Substitutions in a nanobody against a bacterial YCII-related domain-containing protein

The target is a bacterial YCII-related domain-containing protein: MFIVSITYTAPLEAIDAALPDHVAFLDRHYAAGVFIASGRKVPRTGGVILAAAASREALSALLAEDPFSRKGLATYQVEEFIPSKSSPDIRKFFDAGK

The starting nanobody, numbered sequentially along its chain, is: QVQLQESGGGLVQPGGSLRLSCAASGFTFSSYLMYWVRQAPEKGLEWVSTINGDGSYTYYKDSVKGRFTVSRDNAKNTLYLQMNSLKPEDAAQYYCAKHGPGFGLSSGQLGSRGQGTQVTVSS

In silico complex, binder last:
């Protein structure tokens, strides 16, 4: 499992212009079961994604499809973790990836 | 109990083709992301491809994109990897893997996986 930290490197106007395409990118990977959750940082400096991927390389290939990445609007930091414990109500999201 | 069994490996010349199969049992196959991974001698495990539960999304390592095709037949509980235009760098032991909480290539923990099938590419 991975935590992705997105940091904007462009003005928010450029981020907002690309945001509809970024949301479509997220929605494709939610439908695939690869993305589990995401949200906007507070303050609005970027976003966070919780992702199921085989490896850091697999995740990097997928993140390169992000309009924010293709347009050079953000950088990405990635942390891998093993979800050894969770609340019972969300356990299935770590087990299936769907 | 989760069981995965890879087959279809062999010896081919550069530019040749192979089709790998992975027979799955002991879980609801259609509910899981499935992976192809490989390991060359003296190297770590390498991700090759990912396919989602209904097969509607596929993902590939850049070096195999356009040459390899992952697919699944959920009625037969079988995962496939069609490998075309094989190169010497594709030679490895190939494994299928089921997504799960213990899965991690960086730690060498595949979780549920088979014994693998060998692909050898030689002139």
């Amino acid at each position: 499992m991975f935590i992705v930290s997105i940091t904007y490197t462009a003005p928010l106007e450029a981020i907002d212009a690309a945001l509809p395409d970024h949301v479509a990118f997220l929605d494709r990977h939610y439908a695939a079961g690869v993305f589990i959750a995401s949200g906007r940082k507070v303050p609005r400096t970027g976003g966070v994604i919780l992702a199921a991927a085989a490896s850091r390389e697999a995740l990097s290939a997928l993140l390169a499809e992000d309009p924010f990445s293709r347009k050079g609007l953000a950088t990405y930091q990635v942390e891998e973790f093993i979800p050894s414990k969770s609340s019972p109500d969300i356990r299935k999201f770590f087990d299936a990836g769907k | 109990q989760v069981q995965l069994q890879e087959s279809g490996g062999g010896l081919v010349q550069p530019g040749g083709s192979l089709r790998l199969s992975c027979a799955a049992s002991g879980f609801t196959f259609s509910s899981y992301l499935m992976y192809w991974v490989r390991q060359a001698p003296e190297k770590g495990l390498e991700w090759v491809s990912t396919i989602n539960g209904d097969g509607s999304y596929t993902y590939y390592k850049d070096s195999v994109k356009g040459r390899f095709t992952v697919s699944r037949d959920n009625a037969k509980n079988t995962l496939y990897l069609q490998m075309n235009s094989l190169k010497p760098e594709d030679a490895a032991q190939y494994y299928c893997a089921k997504h799960g909480p213990g899965f991690g290539l960086s730690s060498g923990q595949l979780g549920s996986r088979g014994q693998g099938t060998q692909v050898t590419v030689s002139s």

All structures and outcomes here come from computational predictions, not from measurements.

The first candidate makes two substitutions in the nanobody, Y35->R + L105->G, and binding to the target probably deteriorates sharply. In the starting design, Y35 of CDR1 rests against target A54, and L105 of CDR3 against target S55. The variant cannot be placed reliably, and either substitution could be responsible.

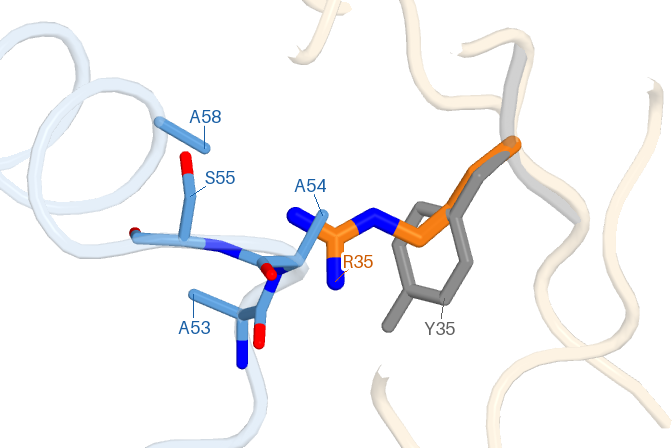
Y35->R is overlaid on the earlier pose, with the old side chain gray, the new one orange, and target A53, A54, S55 and A58 blue. Each close-up shows one of several predicted models, with close polar atoms joined by dashes; a bond that most other predictions lack is treated as absent in the text.

Here Y35->D, again made in the starting design, keeps predicted binding steady. The short aspartate only grazes target A54, and binder H99 loses its hydrogen bond to the target F94 backbone. Binder Q109 gains contact with target I82, which may compensate. The substitution is not kept.

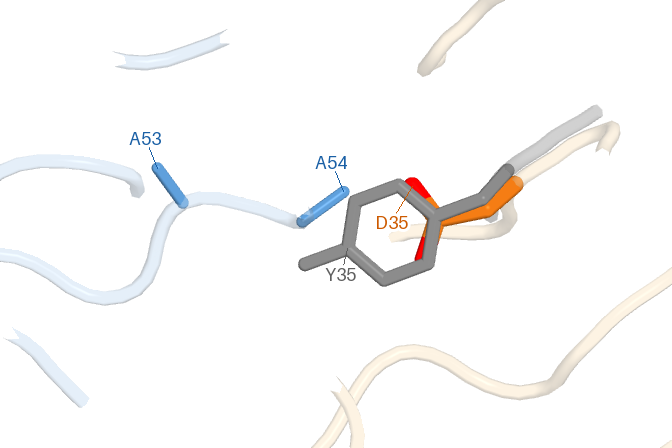
Y35->D is shown beside target A53 and A54.

The L33->G + H99->F variant's affinity is estimated to be far lower than that of the running best. Binder L33 originally touches target V34 and G97, while H99 contacts target A52 and A96. No reliable pose remains, perhaps because glycine removes packing surface or because phenylalanine cannot supply histidine's hydrogen bond.

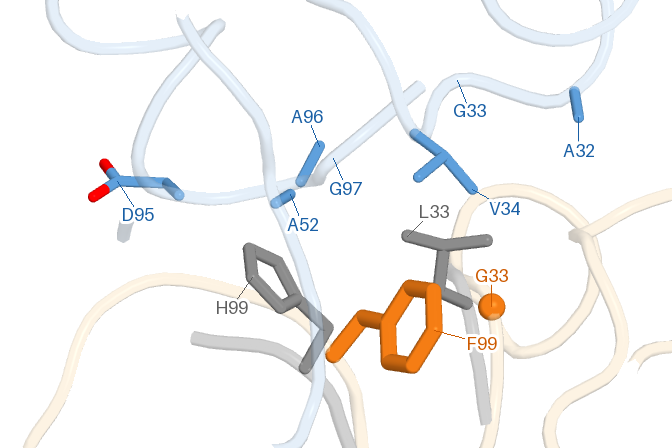
L33->G + H99->F is overlaid on the earlier pose near target V34, A52, A96 and G97.

Following Y35->L, the complex is predicted to be much less stable. Tyrosine lies against target A54, whereas the leucine variant has no dependable placement. Since aspartate is tolerated here, loss of the aromatic ring alone cannot explain the result.

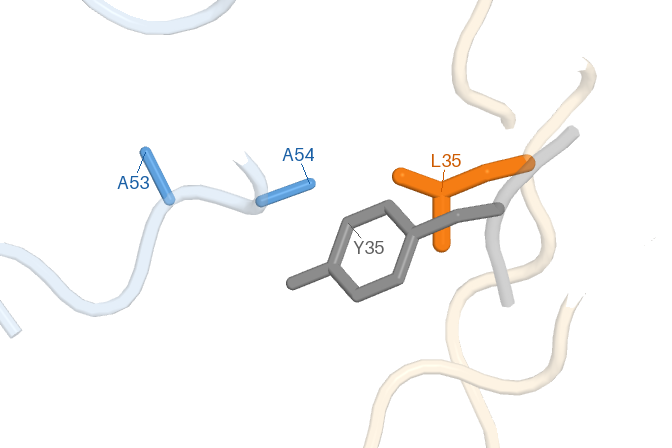
Y35->L is shown with target A53 and A54.

For the Y32->F variant, binding probably persists unchanged. Either ring at this CDR1 position meets target A96, suggesting that the hydroxyl contributes little. Binder L105 also gains a main-chain hydrogen bond with target A54, but the starting design remains the running best.

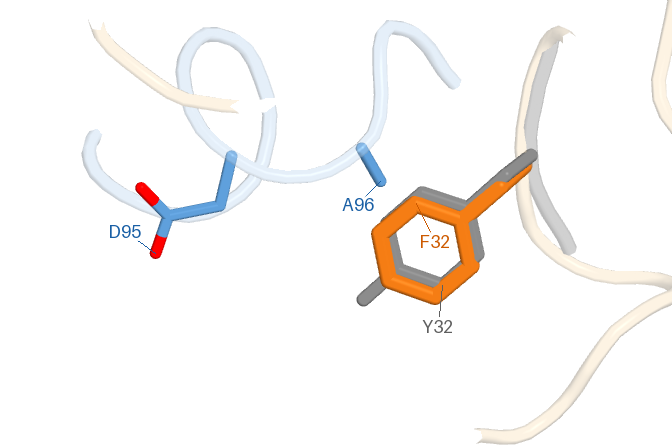
Y32->F appears beside target D95 and A96.

Here Y57->E raises predicted binding greatly. The CDR2 tyrosine lies against target R28, A31 and A32, whereas glutamate forms a salt bridge with the positively charged R28. The pose also shifts: binder Y59 gains target A61, while binder Y32, L33 and N52 lose their packing against target A96, G97 and A32, respectively. The gain may reflect this repositioning as well as the charge pair. This candidate becomes the running best.

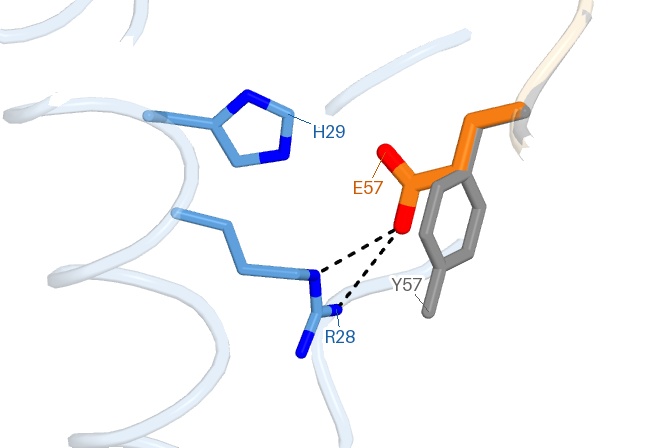
Y57->E is shown near target R28 and H29, with the old binder overlaid on the new pose.

The L33->I + L105->I variant's affinity is estimated to fall far below that of the running best. Binder I33 sits more firmly on target A32, but I105 loses leucine's packing against target A54, retaining only the main-chain hydrogen bond. Isoleucine branches nearer the backbone and may fit poorly, though neither position can be singled out.

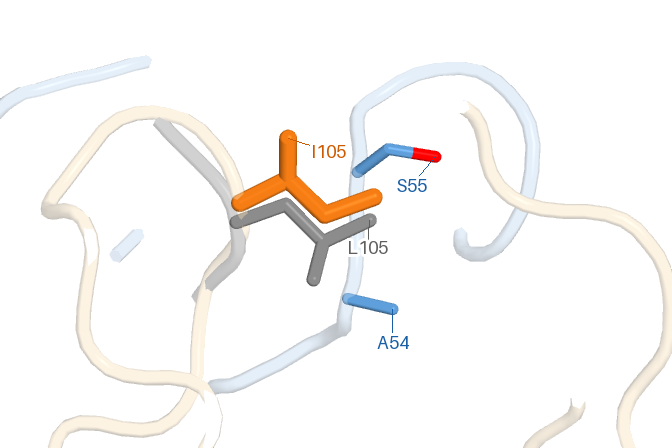
L105->I is shown with target A54 and S55.

Following F103->M + S107->A, the modelled complex is about equally stable. In CDR3, methionine preserves phenylalanine's contact with target A54, and alanine preserves serine's with target I82. These nonpolar contacts appear to need neither the ring nor the hydroxyl. The pair is not carried forward.

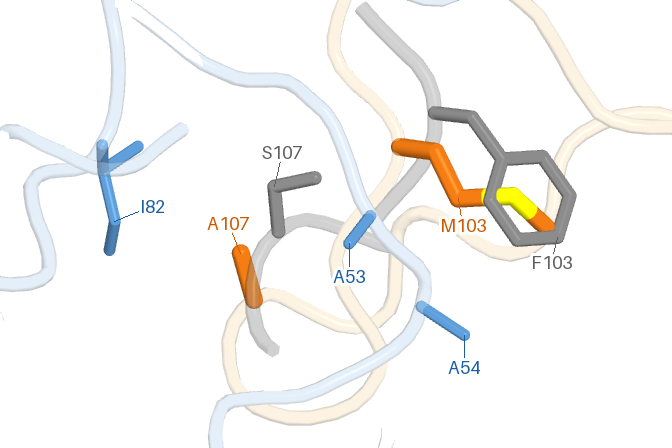
F103->M + S107->A appears with target A53, A54 and I82.

For the G104->D + L105->Y variant, binding probably deteriorates severely. Binder G104 previously skims target A53 and A54, and L105 fits against A54; afterward, the pose is uncertain. Added charge or bulk may disturb the close approach of the two backbones.

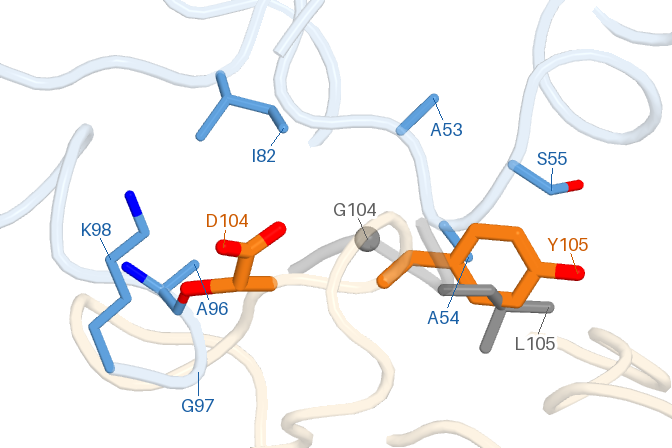
G104->D + L105->Y is shown with target residues including A53, A54, S55 and I82.

Here the binder substitutions E57->Y + G100->D keep predicted binding steady. The restored tyrosine replaces the salt bridge to target R28 with packing and a hydrogen bond, and binder Y59 gains a hydrogen bond to target E65. Position 100 has no consistent target contact before or after. The salt bridge therefore seems replaceable, at least alongside D100. Neither substitution is kept.

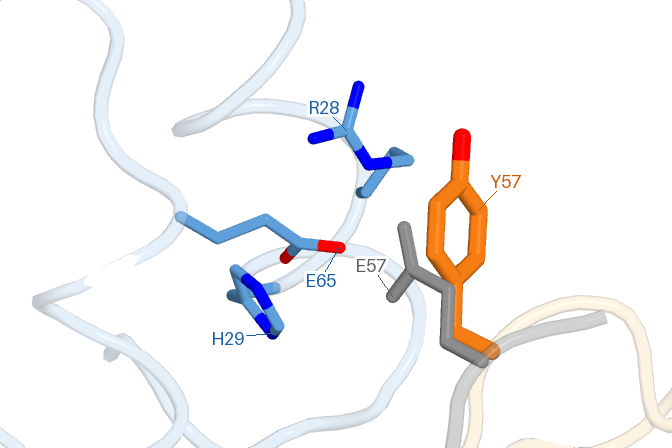
Binder E57->Y appears with target R28, H29 and E65.

The Y35->E + S106->Q variant's estimated affinity is much lower than that of the running best. Glutamate scarcely reaches target A54, and glutamine touches target E80 without serine's hydrogen bond. Binder H99 also moves its hydrogen bond from the backbone of target G33 to that of A52. Any of these changes could contribute.

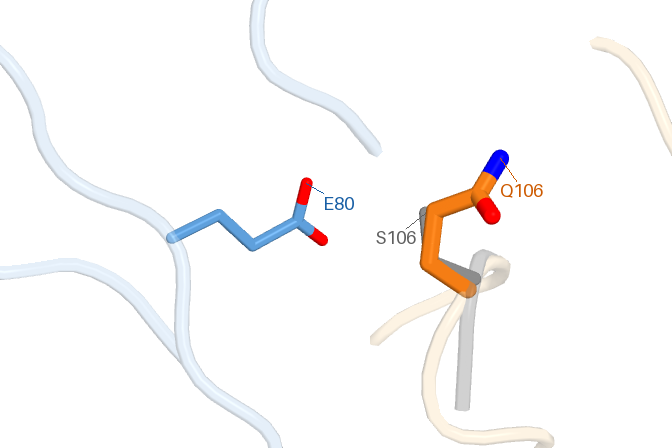
S106->Q is shown beside target E80.

Following G102->L + G104->T, the complex is predicted to be more stable. Binder G102 offers a main-chain hydrogen bond to target F93, whereas leucine lays a hydrophobic side chain against target P83 and F94. Threonine replaces a glancing contact with a hydrogen bond to target E80, and binder Y35 gains one to the target A54 backbone. Both new side chains plausibly help, and the pair joins E57 in the running best.

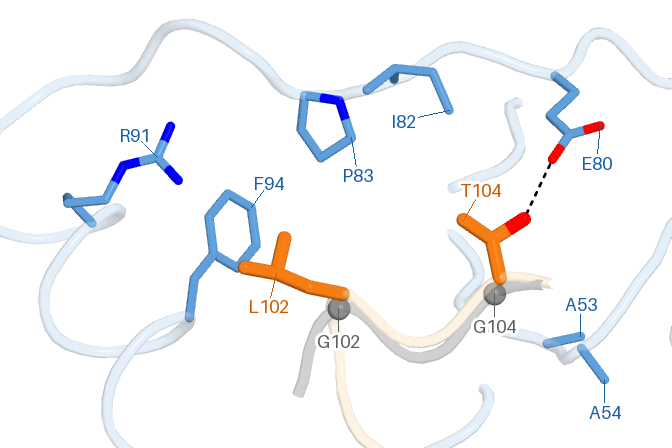
G102->L + G104->T appears with target residues including E80, P83 and F94.

For the P101->D variant, binding probably deteriorates sharply. The CDR3 proline nestles against target F93, F94, G97 and K98, and its replacement leaves no trustworthy pose. A carboxylate is likely costly to bury beside two phenylalanines.

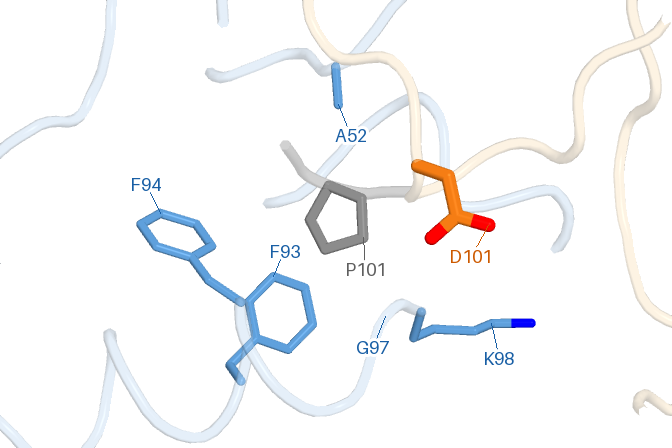
P101->D is overlaid on the earlier pose near target F93, F94, G97 and K98.

Here S31->K + L102->V lowers predicted binding. Binder position 31 makes no consistent target contact with either side chain, while valine only brushes target P83, F94 and K98. The loss of leucine's reach is the likelier cause, although it is not tested alone.

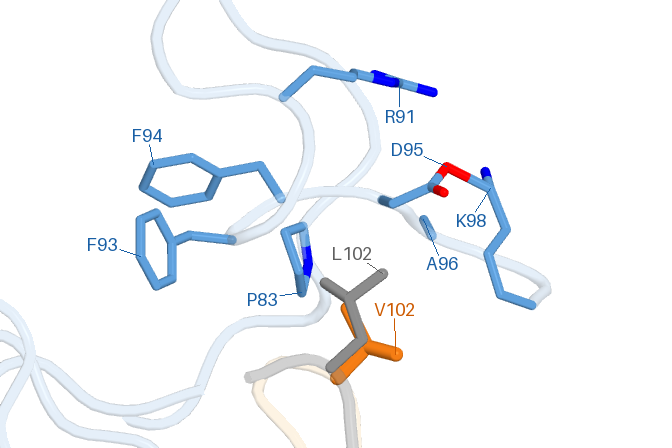
L102->V is shown with target residues including P83, F94 and K98.

The H99->I variant's affinity is estimated to be far lower than that of the running best. Histidine contacts target G33, V34 and A52 and hydrogen-bonds to the G33 backbone. An isoleucine side chain cannot make that bond, which may be why the variant finds no settled placement.

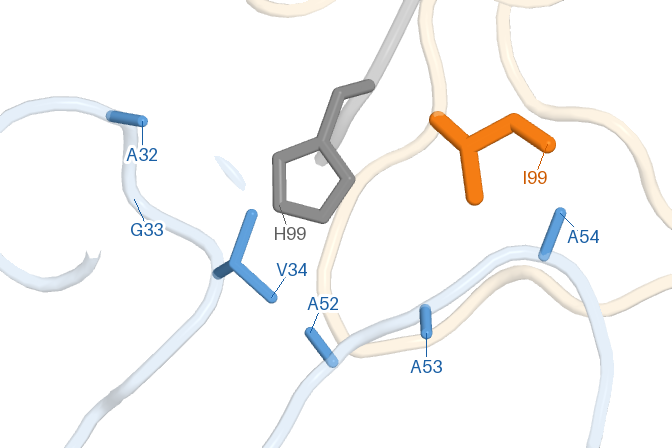
H99->I appears with target residues including G33, V34 and A52.

Following the binder substitutions E57->L + P101->L, the modelled complex is more stable. L57 exchanges the salt bridge for packing against target R28 and H29, and binder Y59 gains a hydrogen bond to H29. L101 retains target F93 and F94 and reaches I36, a nonpolar cluster that should suit leucine. The two contributions cannot be separated, and both substitutions enter the running best.

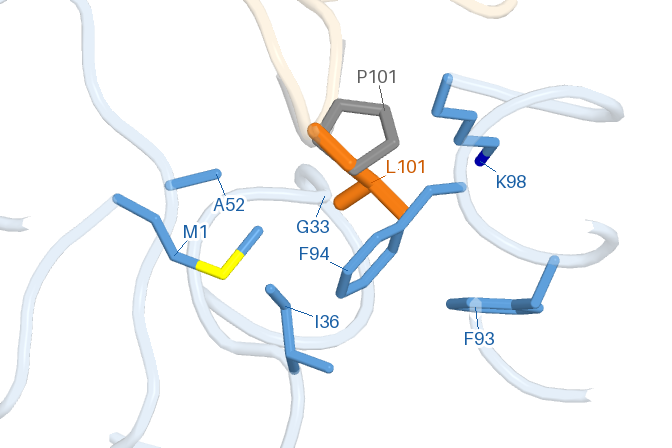
P101->L is shown with target residues including I36, F93 and F94.

For the Y59->M variant, binding probably deteriorates greatly. The CDR2 tyrosine hydrogen-bonds to target H29 and rests on A61 and L62. Methionine touches target A61 and E65 but loses the other two partners, suggesting that this site favors a ring bearing a hydroxyl.

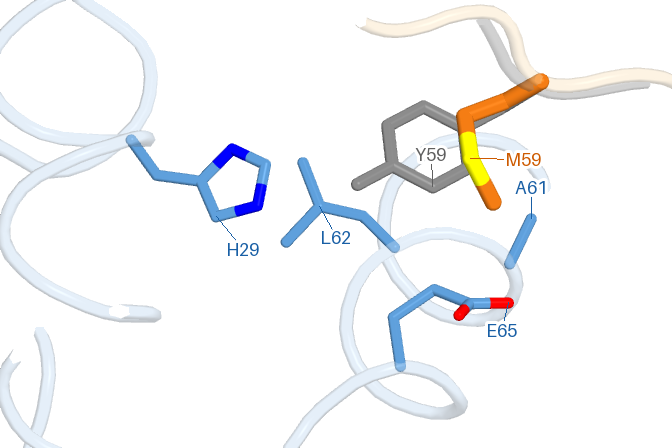
Y59->M appears with target H29, A61, L62 and E65.

Here Y32->H keeps predicted binding steady. Tyrosine only grazes target G97 and K98 in this pose, and histidine makes no lasting contact, consistent with a peripheral position. The substitution is not kept.

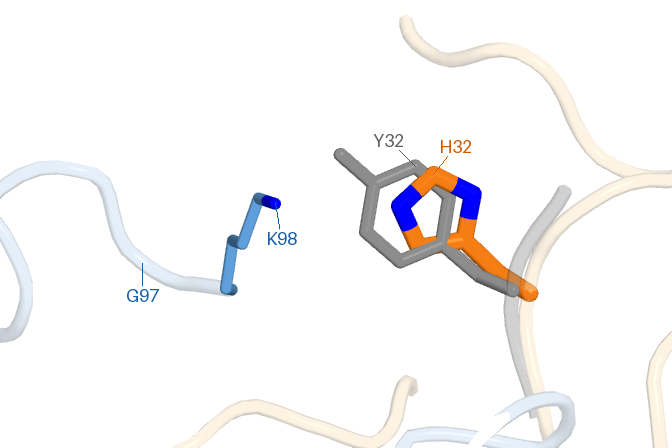
Y32->H is shown with target G97 and K98.

The best design overall carries Y57->L + P101->L + G102->L + G104->T relative to the start, with much stronger predicted binding and a confidently modelled interface: QVQLQESGGGLVQPGGSLRLSCAASGFTFSSYLMYWVRQAPEKGLEWVSTINGDGSLTYYKDSVKGRFTVSRDNAKNTLYLQMNSLKPEDAAQYYCAKHGLLFTLSSGQLGSRGQGTQVTVSS

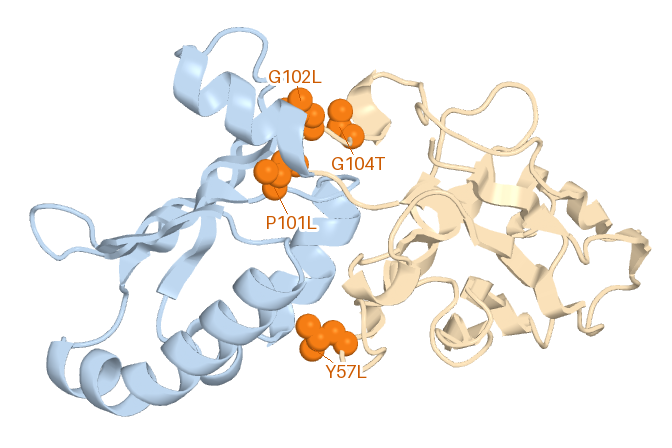
The final complex shows the target in pale blue and the binder in pale orange, with side chains that differ from the start as orange spheres.

Against this target, the predictions favor a CDR3 that combines hydrophobic reach with well-placed hydrogen bonds. Binder L101 and L102 cover target I36, P83, F93 and F94, while the small hydroxyl side chains of T104 and S106 engage target E80. Binder H99 bonds to the target G33 backbone, and binder Y35, F103 and L105 gather around target A54, with methionine apparently acceptable at 103.

Elsewhere, the predictions favor binder Y59 against target H29, A61 and L62. Binder position 57 can meet target R28 through either charge or packing, and position 32 accepts other rings. In the framework, W47 rests on target E57, A58 and A61, and K61 pairs with target E57, though neither is varied.

The clearest substitutions to avoid are aspartate at 101, isoleucine at 99, methionine at 59 and leucine at 35. The predictions also disfavor shortening L102 to valine, enlarging S106 to glutamine and replacing L33 or L105, but that evidence comes only from paired substitutions.